# Tuning a nanobody against a FlgN family protein

The target, a FlgN family protein from Eubacteriales: MSKSIEQLKEALIQENKMYEAVLEMAEEKTEVIVQGQVKELEKITELEQQYMAKMGAFEKVRRSIFANMSEELGIKEPTSVSELLLFLKEPVGEEIDTLRNNLLETIEGLTKVNERNEKLIHQSLEYIHFNLKIMTDSNGDGNEYGHKANEKQKTKTNFFDMRV

The starting nanobody, 124 residues long: EVQLVESGGGLVRAGGSLRLSCAASLRNLDSVLLRRGWFRQDPGKEREFVAAITYSGARISYPDSVKGRFTISKDNARNAVYLQMNNLKPEDTAVYYCAVGPLGSDFDDDVIYWGQGTQVTVSS

Here is the predicted structure of the unmutated complex.
């Protein structure tokens, strides 16, 4: 088995472990959001951001491994794991495909939880805005308050690597 | 600084039940960033994972050996976790340890605080 194939397997395993950690954090956020625990939400979001900073590094590592494969295997540099699979023979192709699918399932799970959390945050803000509007309309005109610590806008739109 | 105090161990006949408690003194720790759980160890054997629960209760995990018989629960106001052990078997005999580890890590590998342990003995 080539050195680059072994490196790719390890990189996919480590990347999946990181996404599993972020998924667990996202699941914990769901309850914190429902309970309105803003301080706890901030703490989890900070930890999540530390983990998400590592995601770009995995992308760079994977691109470096693909460049080395071009030299080692005499193939055109793949642009994704899916493209690489077209060049691999069994059993190596099946092993890589399994690791890729595990990672994709974890990412899909994280996406669903993050979307649900985003909706819950939005619903909580709408409820707060509605109550503040009722209170200010009782005493005079009021303005919509700004939104701070809305983690969905900083973290959710850009963490996927479509080249898996 | 952080102390984990287990209670509720003892001797019980096979088929019986016990409830373990673990109270934590959490100073300068953020409980929302932690998992809590239980491990057990027979003399001369490796420590075995038994149960884990996140602060919110969003994730609960058990190995197959205890699934369906053991239930972990928590009381965040008291900084406590519990292990309800039903339908006990002689092979459940062990020292049971309360454990705390970071959210997001592999709990088996990354426990940061251990209790002193409480003996559970299941007789036939």

The site was a helical, largely acidic surface. The target's E20, E24, E27, E28 and E31 faced the binder's CDR2, with CDR1 and CDR3 also reaching E24. Nearby, the target's E40, K43, I44 and L47 met CDR1. Numbering runs sequentially along each chain rather than following an antibody scheme.

All structures and binding effects here come from computation, not experiment. Each variant was built on the best design so far, the parent, and compared with it.

## 1. D30S, L34Y and S105L

The binder's D30 formed a salt bridge with the target's K43, while L34 and S105 had no steady contact. Per the model, these changes probably left recognition intact, and the parent stayed. S30 hydrogen-bonded to the target's E40, perhaps offsetting the lost bridge. Y34 made no lasting contact, and L105 grazed the target's Y51.

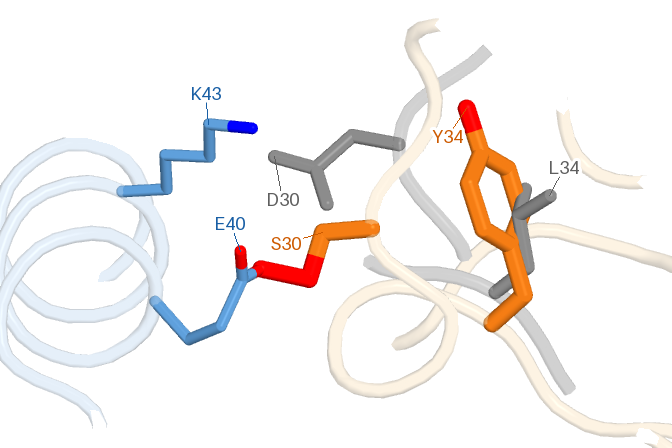
D30S and L34Y near the target's E40 and K43, with old side chains gray, new ones orange and target residues blue. The close-ups each come from a single predicted structure, whose polar contacts are dashed; some don't hold up in repeat predictions, and the text doesn't count them.

## 2. D30Q, Y55K and A58R

Besides D30, this variant changed Y55, whose backbone hydrogen-bonded to the target's E28, and A58, which rested against its E27. The predicted effect on binding was strongly unfavorable. The binder shifted pose, with K55 and R58 bridging to those same glutamates and Q30 losing contact. New charge pairs apparently could not make up for the original fit.

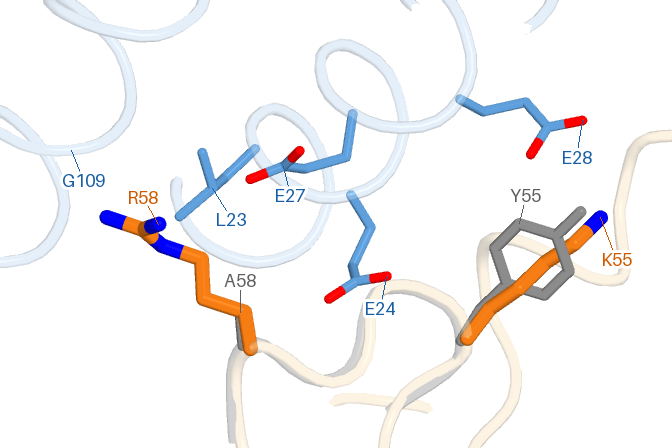
A58R and Y55K near the target's L23, E24, E27 and E28, with the old binder laid onto the new pose.

## 3. T54L and R59M

In CDR2, T54 hydrogen-bonded to the target's E28, and R59 bridged to its E20 and E27. Both leaned on its E24. The variant was predicted to be much less able to bind, and had no reliable pose. Hydrophobic side chains probably left those carboxylates short of partners.

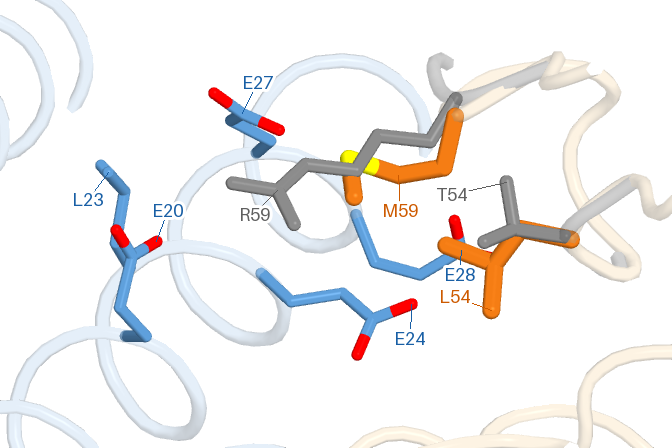
R59M and T54L, laid onto the parent's pose near the target's E20, E24, E27 and E28.

## 4. L33R and R59H

The binder's L33 nestled against the target's K43, I44 and L47, while R59 served the glutamates. Per the model, the pair probably impaired recognition severely, and no convincing complex emerged. Arginine may suit that greasy patch poorly, and histidine lacks R59's reach and dependable charge.

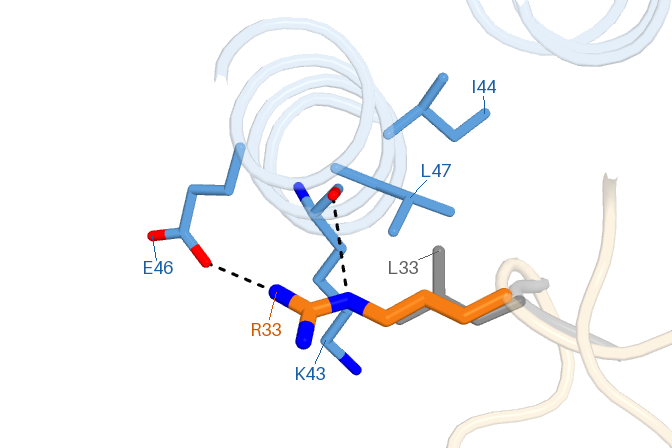
L33R near the target's K43, I44, E46 and L47.

## 5. Y55K and G104A

The binder's Y55 and G104 made backbone hydrogen bonds to the target's E28 and E24, respectively. The computed effect on binding was unfavorable. A104 kept its bond and reached the target's A21, M25 and Y51, but K55 only brushed E28, and the binder's D30 lost its bridge. Either change could have nudged the loops out of register.

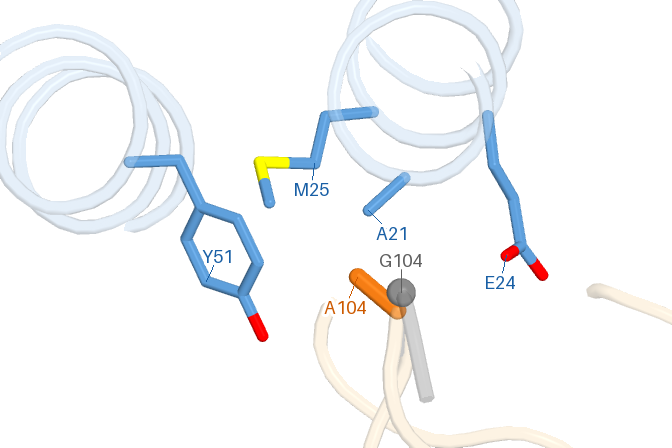
G104A among the target's A21, E24, M25 and Y51.

## 6. V32N, T54K and S56R

The binder's V32 lay against the target's E40, K43 and I44, while T54 and S56 hydrogen-bonded to its E28. The variant was expected to be far less able to bind, and its placement was uncertain. Long cations may not fit where small hydroxyl side chains did, and asparagine gave up valine's hydrophobic surface.

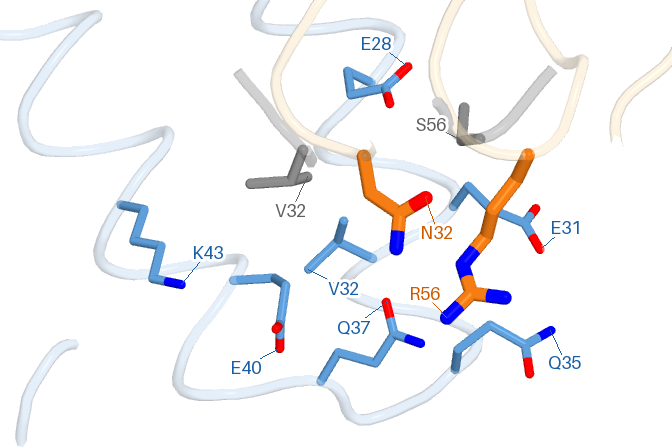
S56R and V32N, laid onto the parent's pose near the target's E28, E31, E40 and K43.

## 7. D30S and Y55H

These changes altered the residues holding the target's K43 by a salt bridge and its E28 by a backbone bond. Per the model, recognition was probably unchanged, so the parent stayed. S30 touched K43 and hydrogen-bonded to the target's E40, while H55 barely met E28. Neither original side chain seemed essential.

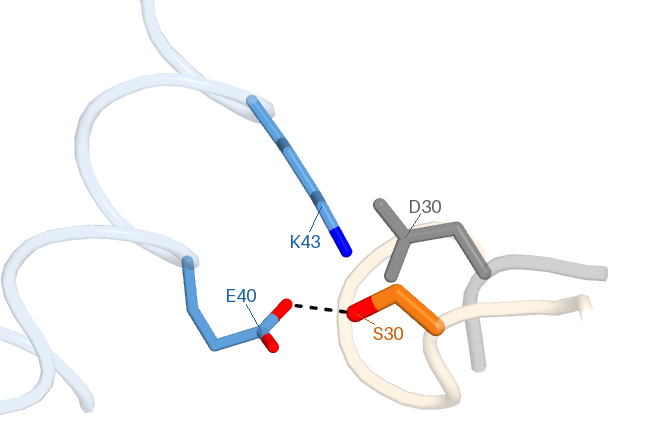
D30S beside the target's E40 and K43.

## 8. N28G and R35K

In CDR1, N28 had no steady contact, and R35 formed a salt bridge with the target's E24. The predicted effect on binding was favorable, and this variant became the parent. K35 kept the bridge, and G28 remained out of contact. The contacts did not explain the gain, which could have come from either change.

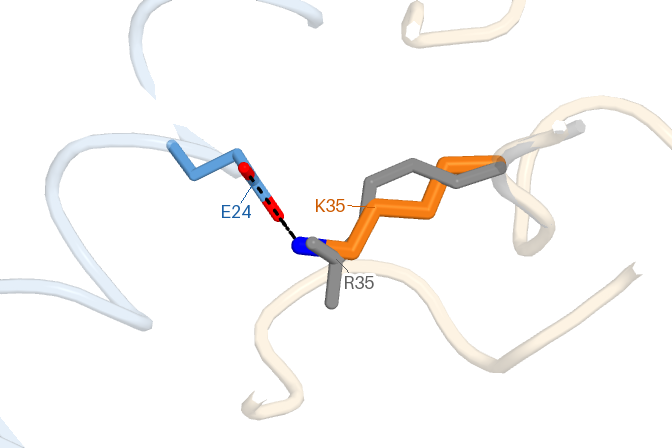
R35K beside the target's E24.

## 9. K35P and S105T

The binder's K35 paired with the target's E24, which S105 only grazed. The variant was predicted to be much less able to bind, with no dependable pose. Proline removed the charge and may have distorted the backbone, making it the likelier culprit, though it was not tested alone.

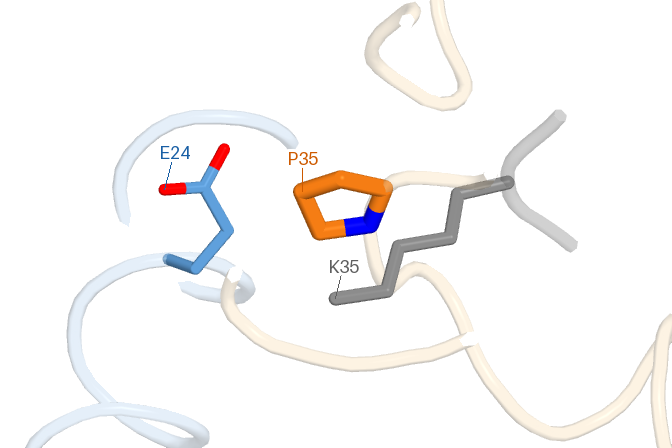
K35P near the target's E24.

## 10. L33S, K35G and G104E

In this parent, L33 touched the target's K43 and I44, while K35 and G104 held its E24. Per the model, recognition probably suffered greatly, and the pose was unresolved. Lost packing, a lost bridge and a new acid near E24 were all plausible causes.

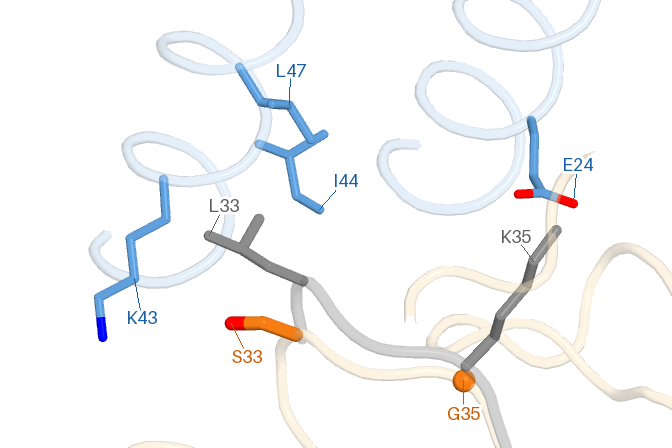
L33S and K35G, laid onto the parent's pose near the target's E24, K43, I44 and L47.

## 11. D30S, S31P and D110S

Of these binder residues, only D30 had a steady partner, the target's K43. The computed effect on binding was neutral, and the changes were not kept. S30 hydrogen-bonded to K43, perhaps standing in for the bridge, while P31 and S110 stayed clear of the target.

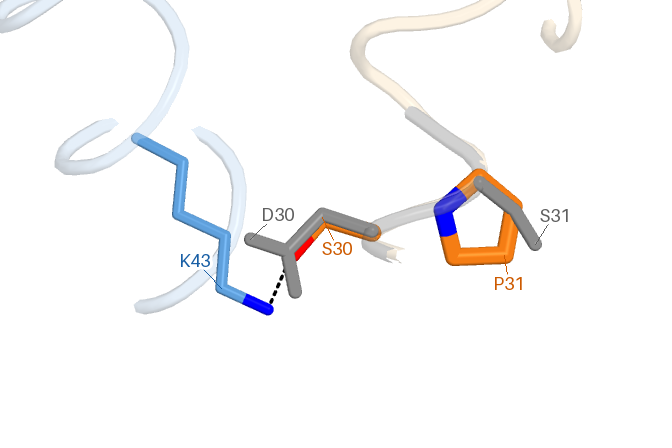
D30S and S31P near the target's K43.

## 12. D30E, R59S and G104V

The parent's D30 paired with the target's K43, R59 with its E24 and E27, and G104's backbone with E24. The variant was expected to be far less able to bind, and could not be placed reliably. Serine could not replace the arginine's charge, and valine may have crowded the glycine's spot.

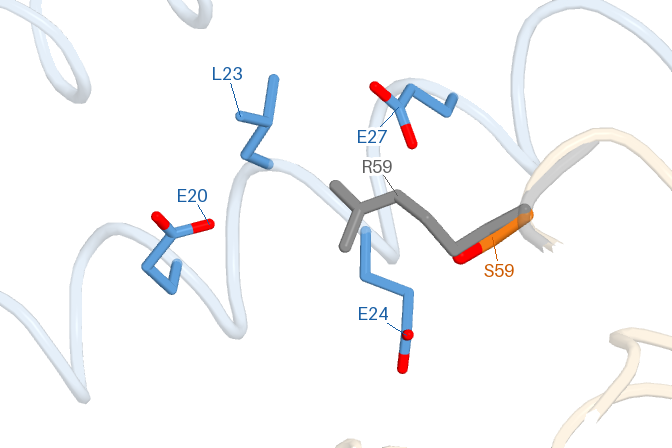
R59S, laid onto the parent's pose near the target's E20, L23, E24 and E27.

## 13. K35L and R59Y

The binder's K35 and R59 both formed salt bridges with the target's E24, and R59 also with its E27. Per the model, these changes probably impaired recognition badly. The binder moved elsewhere, with Y59 against the target's K3, E6 and Q7, and L35 brushing Q7. Without these cations, the acidic site apparently no longer held it.

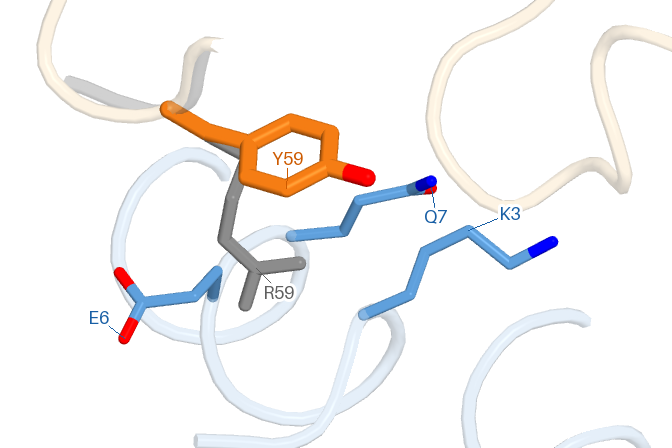
R59Y near the target's K3, E6 and Q7, with the old binder laid onto the new pose.

## 14. D30S and Y55H

This pair returned on the newer parent, where D30 still held the target's K43 and Y55 its E28. The predicted effect on binding was neutral, and the parent stayed. Again S30 hydrogen-bonded to the target's E40 and H55 skimmed E28, suggesting some tolerance at both positions.

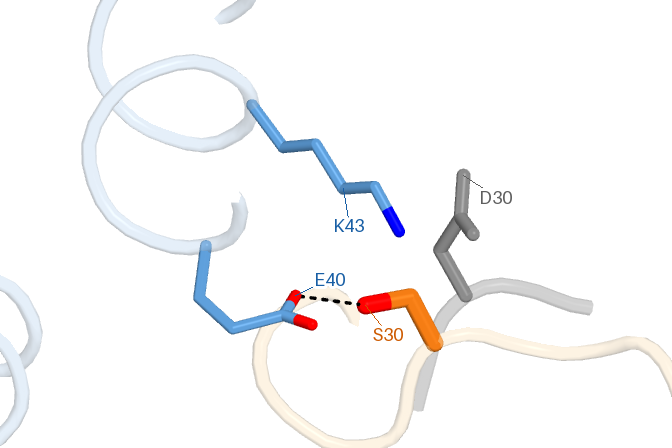
D30S beside the target's E40 and K43.

## 15. V32I, R59S and G104D

The binder's V32 touched the target's E40, K43 and I44, while R59 and G104 both engaged its E24. The variant was predicted to be much less able to bind, with no trustworthy pose. Removing a cation and adding an acid near E24 probably mattered more than the conservative V32I.

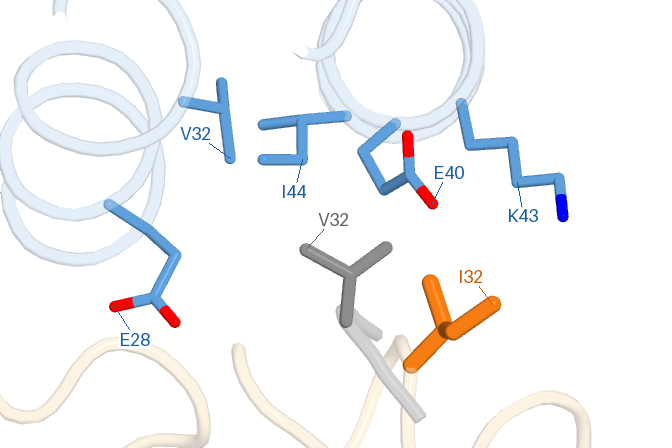
V32I, laid onto the parent's pose near the target's E40, K43 and I44.

## 16. T54D, S56I and R59W

In CDR2, T54 and S56 hydrogen-bonded to the target's E28, and R59 bridged to its E24 and E27. Per the model, recognition probably fell sharply, and no clear pose remained. The changes stripped hydroxyls and positive charge from the loop, and aspartate may have repelled the glutamates.

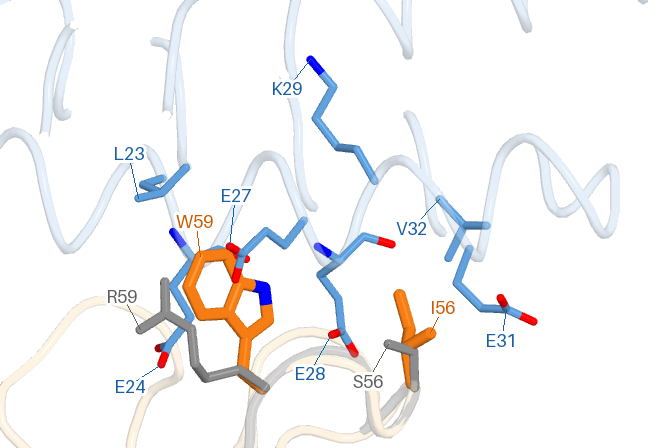
R59W and S56I, laid onto the parent's pose near the target's E24, E27, E28 and E31.

## 17. L34Y, S56T and S105E

The binder's L34 had no steady contact, S56 hydrogen-bonded to the target's E28 and touched its E31, and S105 grazed its E24. The computed effect on binding was favorable, and all three changes were kept. T56 preserved serine's bonds while adding packing against E28, and E105 hydrogen-bonded to the target's Y51. Either could have helped, while Y34 made no steady contact.

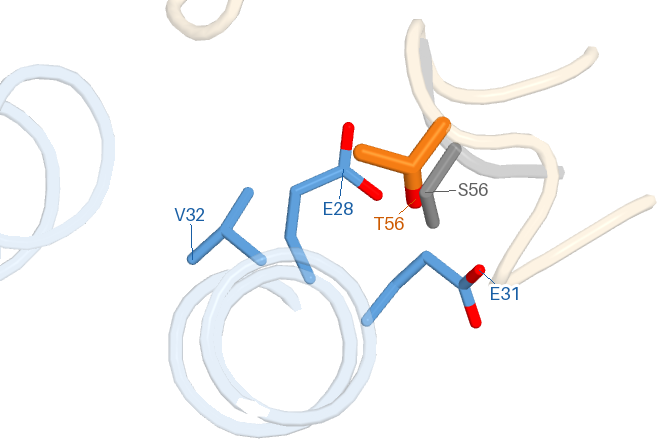
S56T beside the target's E28, E31 and V32.

## The resulting design

Variant 17 was the best overall, carrying N28G, L34Y, R35K, S56T and S105E. It was predicted to bind far better than the start, with a confidently modelled interface.

Its sequence: EVQLVESGGGLVRAGGSLRLSCAASLRGLDSVLYKRGWFRQDPGKEREFVAAITYTGARISYPDSVKGRFTISKDNARNAVYLQMNNLKPEDTAVYYCAVGPLGEDFDDDVIYWGQGTQVTVSS

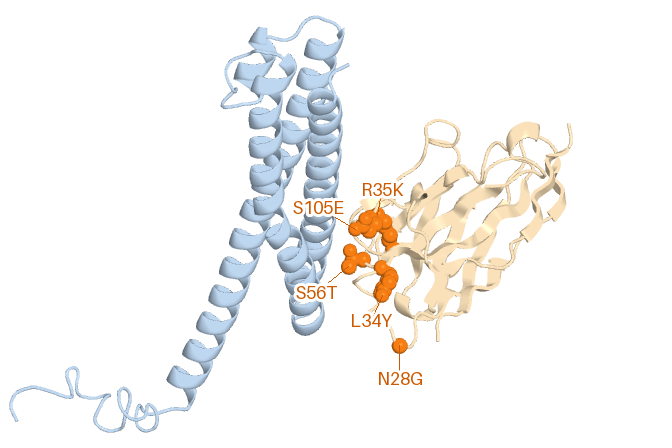
The final complex, with the target pale blue, the binder pale orange and side chains that differ from the start as orange spheres.

## What this target wants

The predictions favor positive charge at binder positions 35 and 59, facing the target's E24 and neighboring glutamates. Every variant that replaced R59 was predicted to bind far worse, although each carried other changes too. They also favor small hydroxyl side chains at 54 and 56 for the target's E28, hydrophobic V32 and L33 against its I44, and L103 against its M25. Glycine at 104 kept the backbone close to the target's E24, and glutamate at 105 offered its Y51 a partner.

The binder tolerated serine at 30 and histidine at 55. The predictions argue against removing the key cations, enlarging G104 or adding long cations to CDR2 simply because the target is acidic.